Scientist: The target is the IIA subunit of a PTS lactose/cellobiose transporter from Stoquefichus, possibly just one domain of it: MNNIRENTISIIELTQRSYDAYKQALYFVKLGKPKESQYYFQQGDELLLQMSRIHAQMLSQDVEVNLLMVHIEDLLISVQLYKSMIKELLVFYTKFPTLKGN

The starting binder is a nanobody: QVQLQESGGGLVQAGGSLRLSCTASGRTFSSYDMGWFRQAPGKEREFVATVPKKADITDYADSVKGRFTISRDNAKNTVYLQMNSLKPEDTAVYYCAADSFILFYSDRYVKYWGQGTQVTVSS

Co-folded model of the target and the binder:
């Protein structure tokens, strides 16, 4: 029944890996490798889904809102925002491929 | 659970070649990204190469691009690192790594490590 600490550690780790996966997707679109970019973007989406499932499980078990739960929600929102920004950058570099040479 | 066993390390002259192998035992090899890291004496462990599970895509550290080639054989549960044009700077313990995916930015999230194999490149 000490799942709260394990779930928190898992969400913190998944947050970092989600950031890194979406960043990797951007790296590959800049190299003109859209299939590789999509692979890592999908890995980011899988990690974000795992975060959402853990968060939902914690909400179903936690009868009180606390500072830890607020922090976990902040991490989820931050990854979703980052994903949205990366998605716009992927569209940009797809439309303007000559900017990749830098 | 996955257990990783490296082989193929040794002593080689500069300009020479060596092929590292890493065999995985345990659960489904094909569900993991595979990669290689290395650690020289007194230095932090660094990323070398990765080969993802779902696509035949690879990536390499800048210091080894054009010289090293990573590949995998899912039927043999084995990942390979072909190292050509070796330099003394390549001297290190080489570690096989497995995880749901391997990212170039940190080894902190790698779930499974091999024991390492020594590669020594003499000048």
């Amino acid at each position: 029944m000490n799942n709260i600490r394990e779930n928190t550690i898992s969400i913190i780790e998944l947050t970092q890996r989600s950031y890194d996966a979406y960043k990797q997707a951007l790296y590959f679109v800049k190299l003109g490798k859209p299939k590789e970019s999509q692979y890592y973007f999908q890995q980011g989406d899988e990690l974000l889904l795992q975060m959402s499932r853990i968060h939902a499980q914690m909400l179903s078990q936690d009868v009180e809102v606390n500072l830890l739960m607020v922090h976990i929600e902040d991490l989820l929102i931050s990854v979703q925002l980052y994903k949205s920004m990366i998605k716009e950058l992927l569209v940009f570099y797809t439309k303007f491929p000559t900017l990749k040479g830098n | 659970q996955v257990q990783l066993q490296e082989s193929g390390g040794g002593l080689v002259q500069a300009g020479g070649s060596l092929r590292l192998s890493c065999t995985a035992s345990g659960r489904t090899f094909s569900s993991y990204d595979m990669g290689w890291f290395r650690q020289a004496p007194g230095k932090e462990r660094e990323f070398v190469a990765t080969v993802p599970k779902k696509a035949d895509i690879t990536d390499y550290a800048d210091s080894v691009k054009g010289r090293f080639t990573i590949s995998r054989d899912n039927a043999k549960n084995t990942v390979y690192l072909q190292m050509n044009s070796l330099k003394p700077e390549d001297t290190a313990v080489y570690y096989c790594a497995a995880d749901s995916f391997i990212l170039f930015y940190s080894d902190r999230y790698v779930k499974y490590w091999g024991q390492g194999t020594q590669v020594t490149v003499s000048s």

Where do they meet?

Colleague: On a helical surface of the target, running from I12 to F28 and from K35 to L47. Numbering is sequential along each chain, rather than by an antibody scheme. The nanobody's CDR1 and CDR2 gather around the target's Y39, while CDR3 covers the target's R17, D20 and Q24. All the structures and binding effects we discuss are computed, and none is measured.

Scientist: What happens if the nanobody takes K54M and I57N, both in CDR2?

Colleague: The pair is predicted to be harmful. In the starting design, I57 rests against the target's E36 and Y39, while K54 only grazes Y39. The variant has no reliable placement. A small polar asparagine may be a poor substitute for isoleucine's packing surface, but either replacement could be responsible.

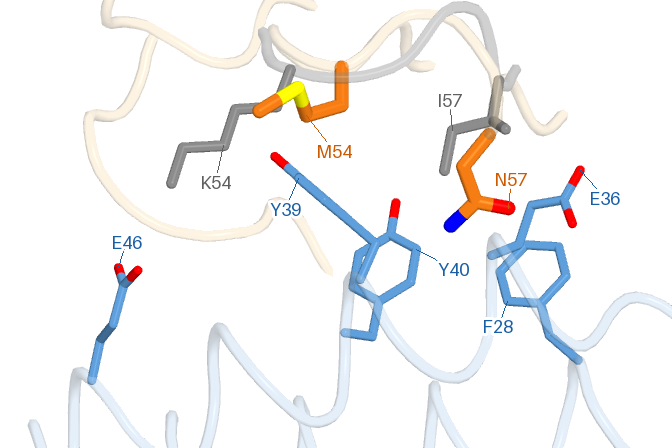
I57N and K54M overlaid on the earlier pose near the target's E36 and Y39, with old side chains gray, new ones orange and target residues blue. Only one of the repeated predictions is pictured each time, with dashes for its possible hydrogen bonds; the text follows the consensus of the predictions, so the two can differ.

Scientist: What about F101W, in CDR3?

Colleague: The predicted effect is negative. F101 makes a hydrophobic contact with the target's L47, and with tryptophan the binding arrangement becomes uncertain. The larger ring may not fit the same space.

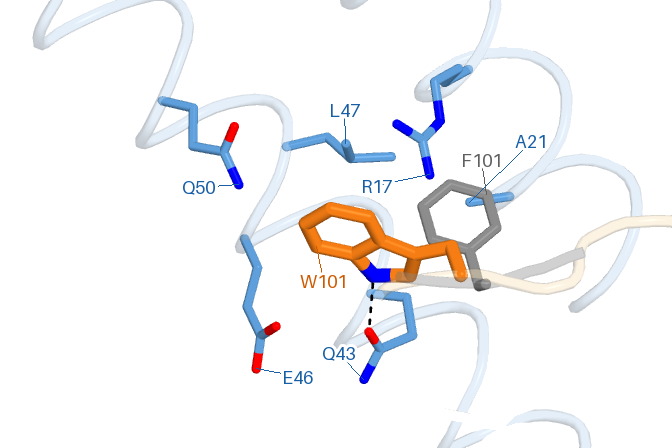
F101W with the target's R17, A21, Q43 and L47.

Scientist: And D99N with Y105R, both in CDR3?

Colleague: That design is predicted to be damaging. D99 forms a salt bridge with the target's R17, and Y105 hydrogen-bonds to the target's Q24. No dependable pose emerges for the variant. Asparagine lacks the charge for that bridge, though this design alone cannot separate the replacements.

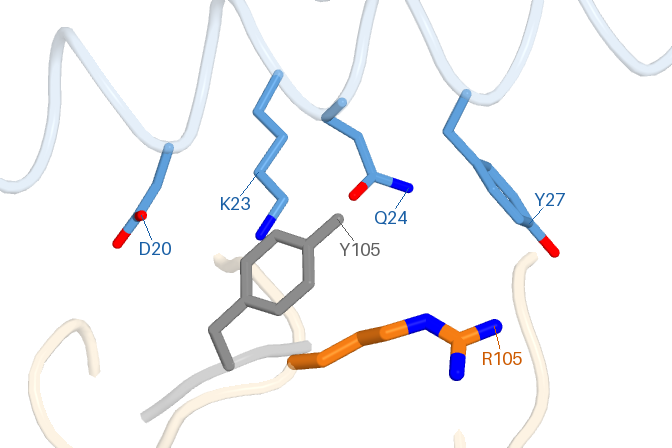
Y105R overlaid on the earlier pose, with the target's D20, K23, Q24 and Y27.

Scientist: What does Y105R do by itself?

Colleague: It is predicted to be tolerated, with about no change. Arginine gives up the hydrogen bond to the target's Q24 and lies against Y27 instead, while the binder's F101 picks up the target's L14. This points to D99N, alone or in combination, as the problem in the previous design. The starting nanobody remains the running best.

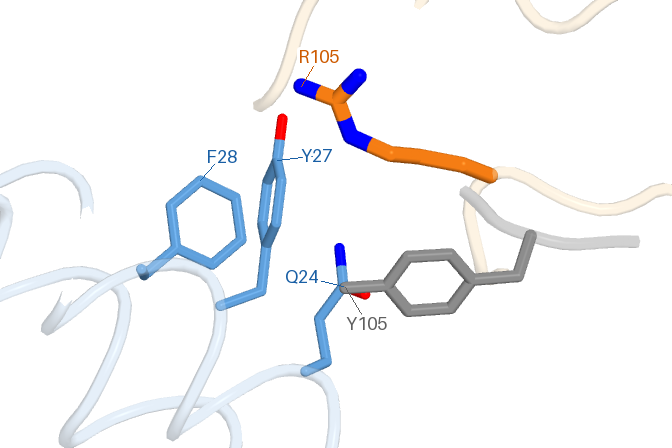
Y105R with the target's Q24, Y27 and F28, the old binder overlaid on the new pose.

Scientist: And Y105W at the same position?

Colleague: Tryptophan is predicted to be strongly advantageous, and this design becomes the running best. The side-chain hydrogen bond to the target's Q24 gives way to packing against D20 and K23. Charged residues also have hydrocarbon portions, which a broad indole ring can plausibly cover. Elsewhere, the binder's D33 gains packing with the target's Y39, F101 with its Y40, and the backbone of the binder's I102 hydrogen-bonds to Q24. The benefit may therefore involve a better fit overall.

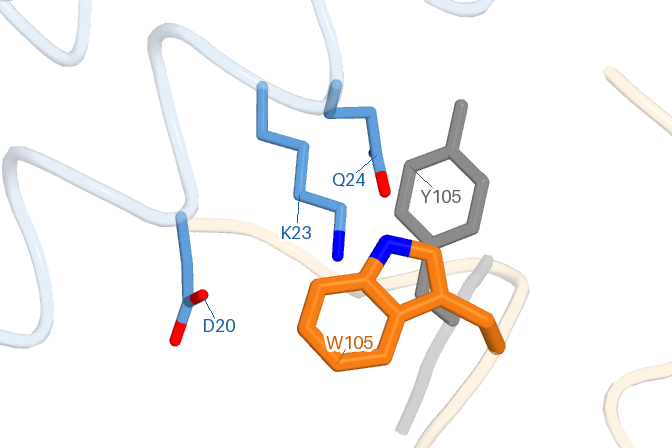
Y105W with the target's D20, K23 and Q24, the old binder overlaid on the new pose.

Scientist: From there, what about W105Y with its CDR3 neighbour S106D?

Colleague: The predicted effect is strongly negative. The design gives up the tryptophan lying on the target's D20 and K23, and its placement is unresolved. Undoing the earlier gain probably costs something. S106 has no consistent target contact, so what aspartate contributes is unclear.

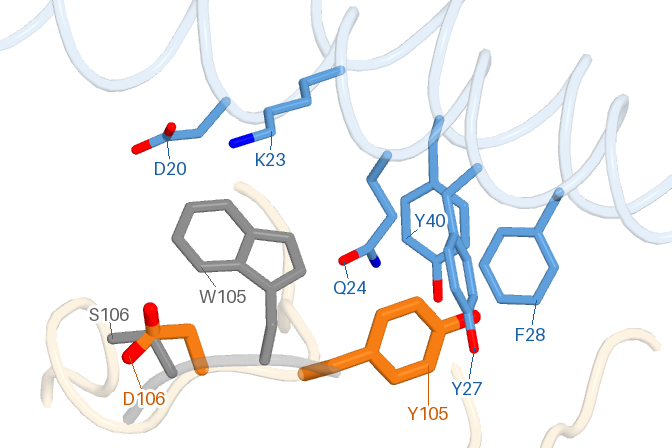
W105Y and S106D overlaid on the earlier pose, with the target's D20, K23, Q24 and Y27.

Scientist: How does D33W fare, in CDR1?

Colleague: It is predicted to be very harmful. The binder's D33 both hydrogen-bonds to the target's Y39 and fits against it. Tryptophan removes the carboxylate and adds considerable bulk, and either could explain why the variant finds no convincing pose.

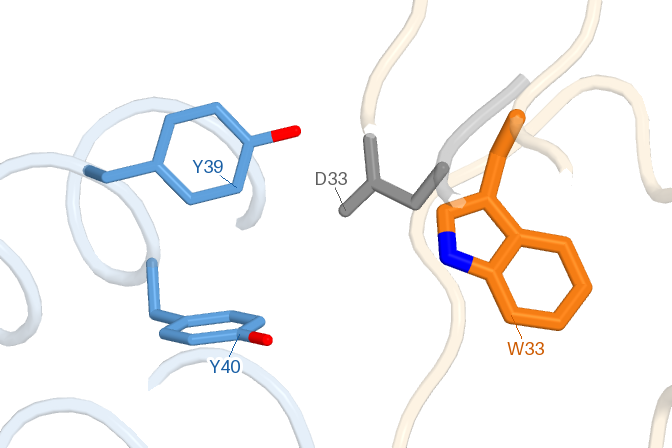
D33W with the target's Y39 and Y40.

Scientist: Suppose CDR3 takes F104K and W105Y together.

Colleague: Together they are predicted to be damaging. F104 lies across the target's Q24, Y27 and F28; lysine keeps the backbone hydrogen bond to Q24 but packs only against Y27. Y105 hydrogen-bonds to the backbone of the target's D20 and touches K23 and Q24, where tryptophan covers D20 and K23. Losing tryptophan may be enough to explain the decline, so lysine cannot be judged separately.

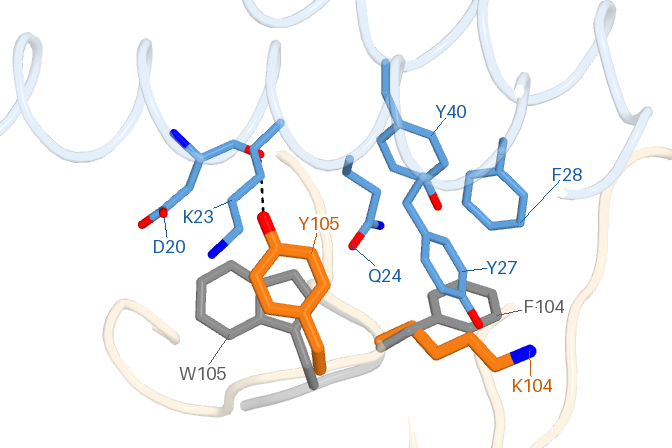
F104K and W105Y with the target's D20, K23, Q24, Y27 and F28.

Scientist: Further along CDR3, what about R108K with Y109E?

Colleague: For this pair the predicted effect is strongly negative. In the running best, R108 forms a salt bridge with the target's D20, and Y109 spreads over Q16, R17 and D20. The variant cannot be placed with confidence. Lysine preserves the charge with a different reach, while glutamate removes a ring and could bring like charge near D20. Either might matter.

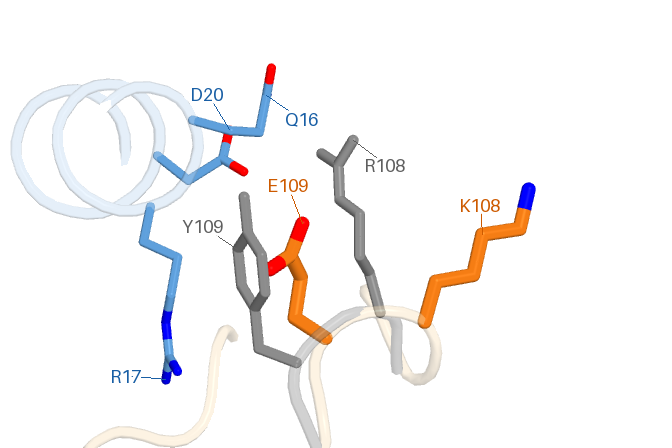
Y109E and R108K overlaid on the earlier pose, with the target's Q16, R17 and D20.

Scientist: And Y109L alone?

Colleague: Leucine is predicted to be very damaging too, again leaving the pose uncertain. Both variants lacking this tyrosine fare poorly, which suggests that the target's Q16, R17 and D20 suit its flat ring and polar tip. Hydrophobicity alone does not seem sufficient.

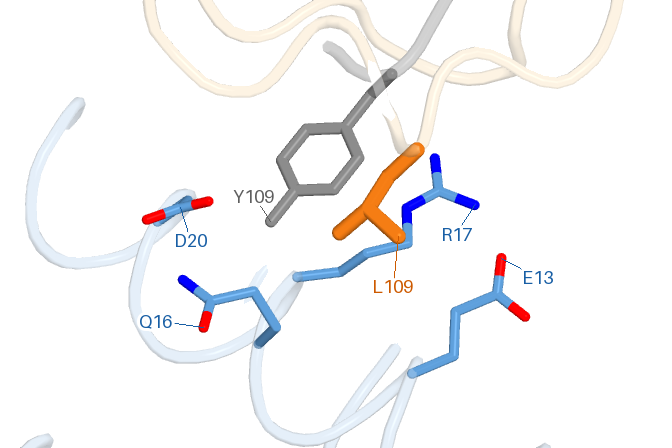
Y109L with the target's E13, Q16, R17 and D20.

Scientist: What does D56Y do in CDR2?

Colleague: A large harmful effect is predicted. D56 has no persistent target contact in the running best, and the variant has no trustworthy pose, so the contacts do not explain this result.

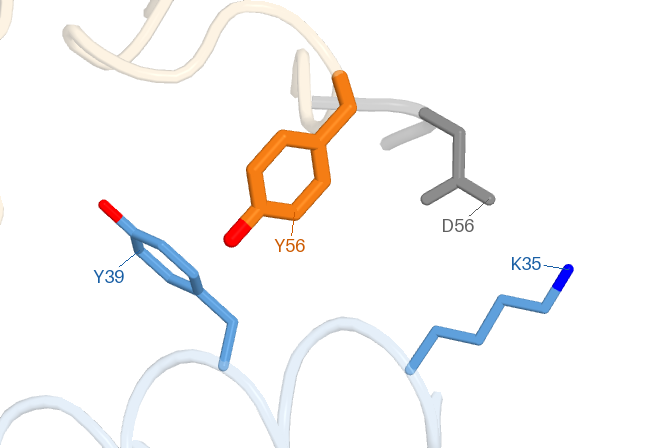
D56Y with the target's K35 and Y39.

Scientist: What about F104P, in CDR3?

Colleague: Proline is predicted to be severely damaging. F104 contacts the target's Q24, Y27 and F28 and makes a backbone hydrogen bond to Q24. Proline has no backbone NH, restricts the loop's shape and offers little reach. Any of these could account for the variant's lack of a well-defined pose.

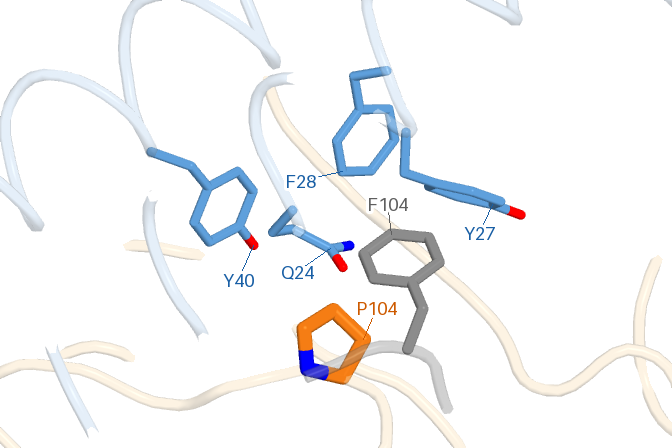
F104P with the target's Q24, Y27, F28 and Y40.

Scientist: And P52V in CDR2 together with F104R?

Colleague: This combination is predicted to be helpful, and it becomes the running best. V52 sits against the target's Y39 as proline does. R104 keeps the backbone bond to the target's Q24 and the packing on Q24 and Y27, and exchanges the F28 contact for a hydrogen bond to Y27. Arginine's long stem and flat polar end plausibly suit that mixed surface.

The binder's W105 also gains the target's Y27, and Y109 its E13. The binder's D59 loses an unfavorable approach to the target's E36, but also a salt bridge with K33, and the binder's K53 loses a hydrogen bond to the target's Q43. Neither replacement can take sole credit.

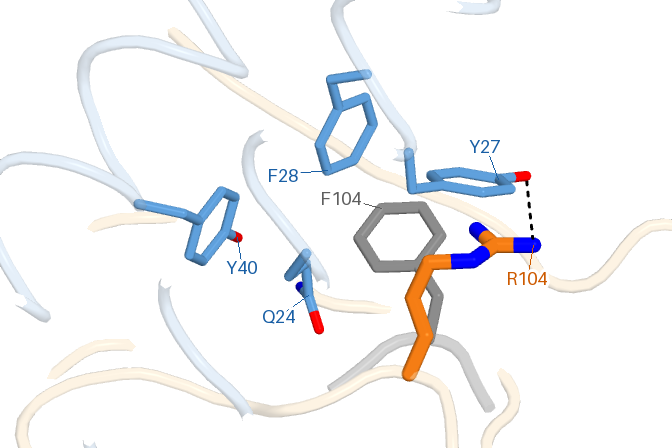
F104R with the target's Q24, Y27, F28 and Y40.

Scientist: On that design, what is the effect of D99G in CDR3?

Colleague: It is predicted to be negative. Glycine loses the salt bridge to the target's R17 and makes no lasting contact of its own. The binder's Y109 gains hydrogen bonds to the target's D20 and Q16 backbone, but W105 loses its contact with the target's Y27. Together with the earlier D99N design, this suggests that a negative charge belongs opposite R17.

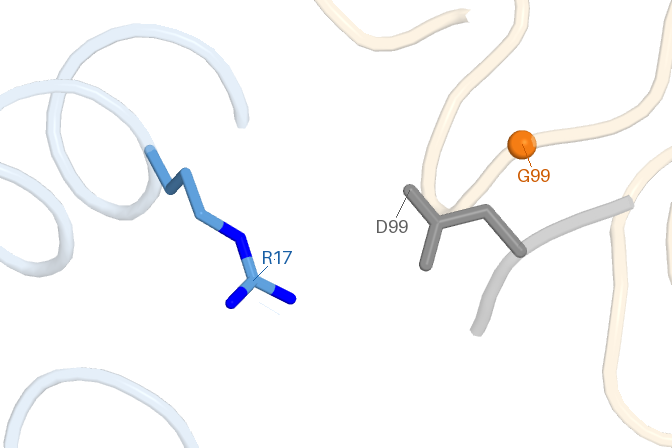
D99G with the target's R17.

Scientist: How about K53S, in CDR2?

Colleague: The prediction is that it is harmful. K53 hydrogen-bonds to the target's Y39, whereas serine, probably too short, holds no regular contact. The binder's D33 also stops packing against Y39, and a salt bridge that D56 makes to the target's K35 in the running best disappears. Extra CDR3 packing apparently does not compensate.

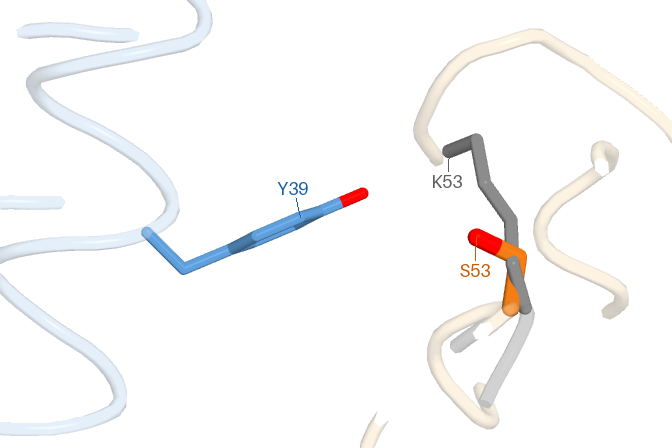
K53S with the target's Y39.

Scientist: And I57L in the same loop?

Colleague: It is predicted to be harmless, with no clear gain. Leucine touches the target's K35, E36 and Y39 just as isoleucine does, although the binder's D56 loses its bridge to K35 and Y109 its contact with the target's E13. A similarly sized hydrophobic side chain seems sufficient here. The running best keeps isoleucine.

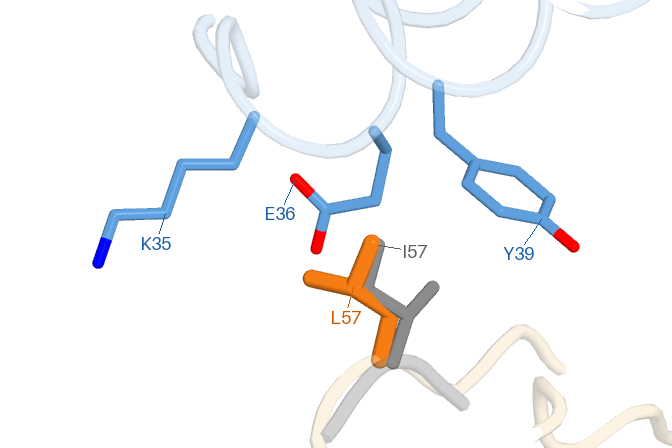
I57L with the target's K35, E36 and Y39.

Scientist: What about D59Y in CDR2 with L103F in CDR3?

Colleague: The two are predicted to be strongly damaging. Y59 rests on the target's F28 as aspartate does, and F103 extends leucine's contact with the target's D20 to A21 and Q24. However, the binder's F101 loses A21, S100 loses its hydrogen bond to the target's R17, and D33 loses packing with the target's Y39. The added bulk may displace useful neighbours, though which ring is responsible remains open.

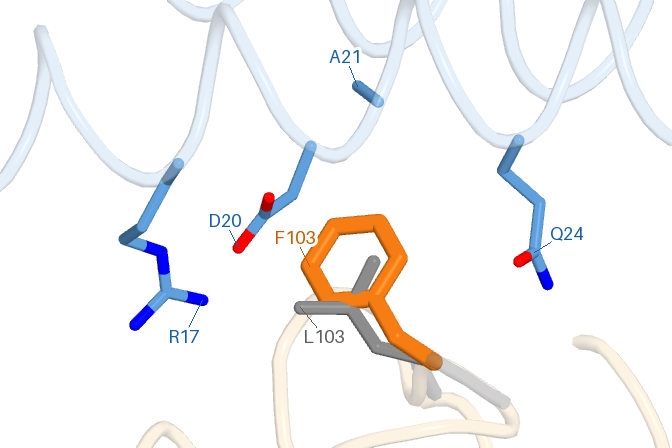
L103F with the target's R17, D20, A21 and Q24.

Scientist: And L103S alone?

Colleague: The predicted effect is positive, making this the running best. Serine stays against the target's D20 and adds a hydrogen bond to it, which leucine's side chain cannot do. The binder's F101 gains contact with the target's D20 and Q24 while losing Q43. A small hydroxyl side chain plausibly suits the carboxylate and leaves more room for that ring.

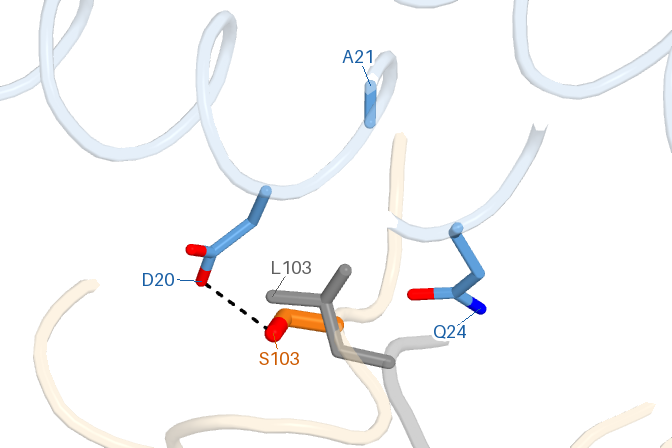
L103S with the target's D20, A21 and Q24.

Scientist: Which design comes out best overall?

Colleague: The one carrying P52V, L103S, F104R and Y105W. It is predicted to be strongly advantageous relative to the start, and its interface is modelled with confidence: QVQLQESGGGLVQAGGSLRLSCTASGRTFSSYDMGWFRQAPGKEREFVATVVKKADITDYADSVKGRFTISRDNAKNTVYLQMNSLKPEDTAVYYCAADSFISRWSDRYVKYWGQGTQVTVSS

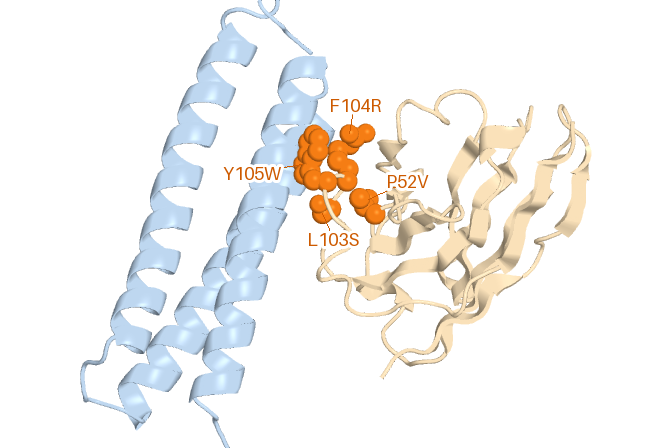
The whole final complex, with the target pale blue, the binder pale orange and side chains that differ from the start as orange spheres.

Scientist: So what does this target want from a binder?

Colleague: In CDR3, the predictions favor tryptophan at 105 across the target's D20, K23 and Y27, and a small hydrogen-bonding side chain at 103 beside D20. They favor phenylalanine at 101, which lies among the target's R17, D20, A21, Q24, Y40 and L47. The target's R17 is best served by aspartate at 99 and tyrosine at 109. Arginine at 104 fits against the target's Q24 and Y27, though its predicted benefit appears only alongside V52.

Around the target's Y39, the predictions favor keeping the binder's D33 and K53 as hydrogen-bond partners, with isoleucine or leucine at 57 for packing. They argue against tryptophan at 33 or 101, tyrosine at 56, proline at 104, and aromatic rings at 59 and 103 together. They also disfavor shortening K53, removing the charge at 99 or giving up the ring at 109.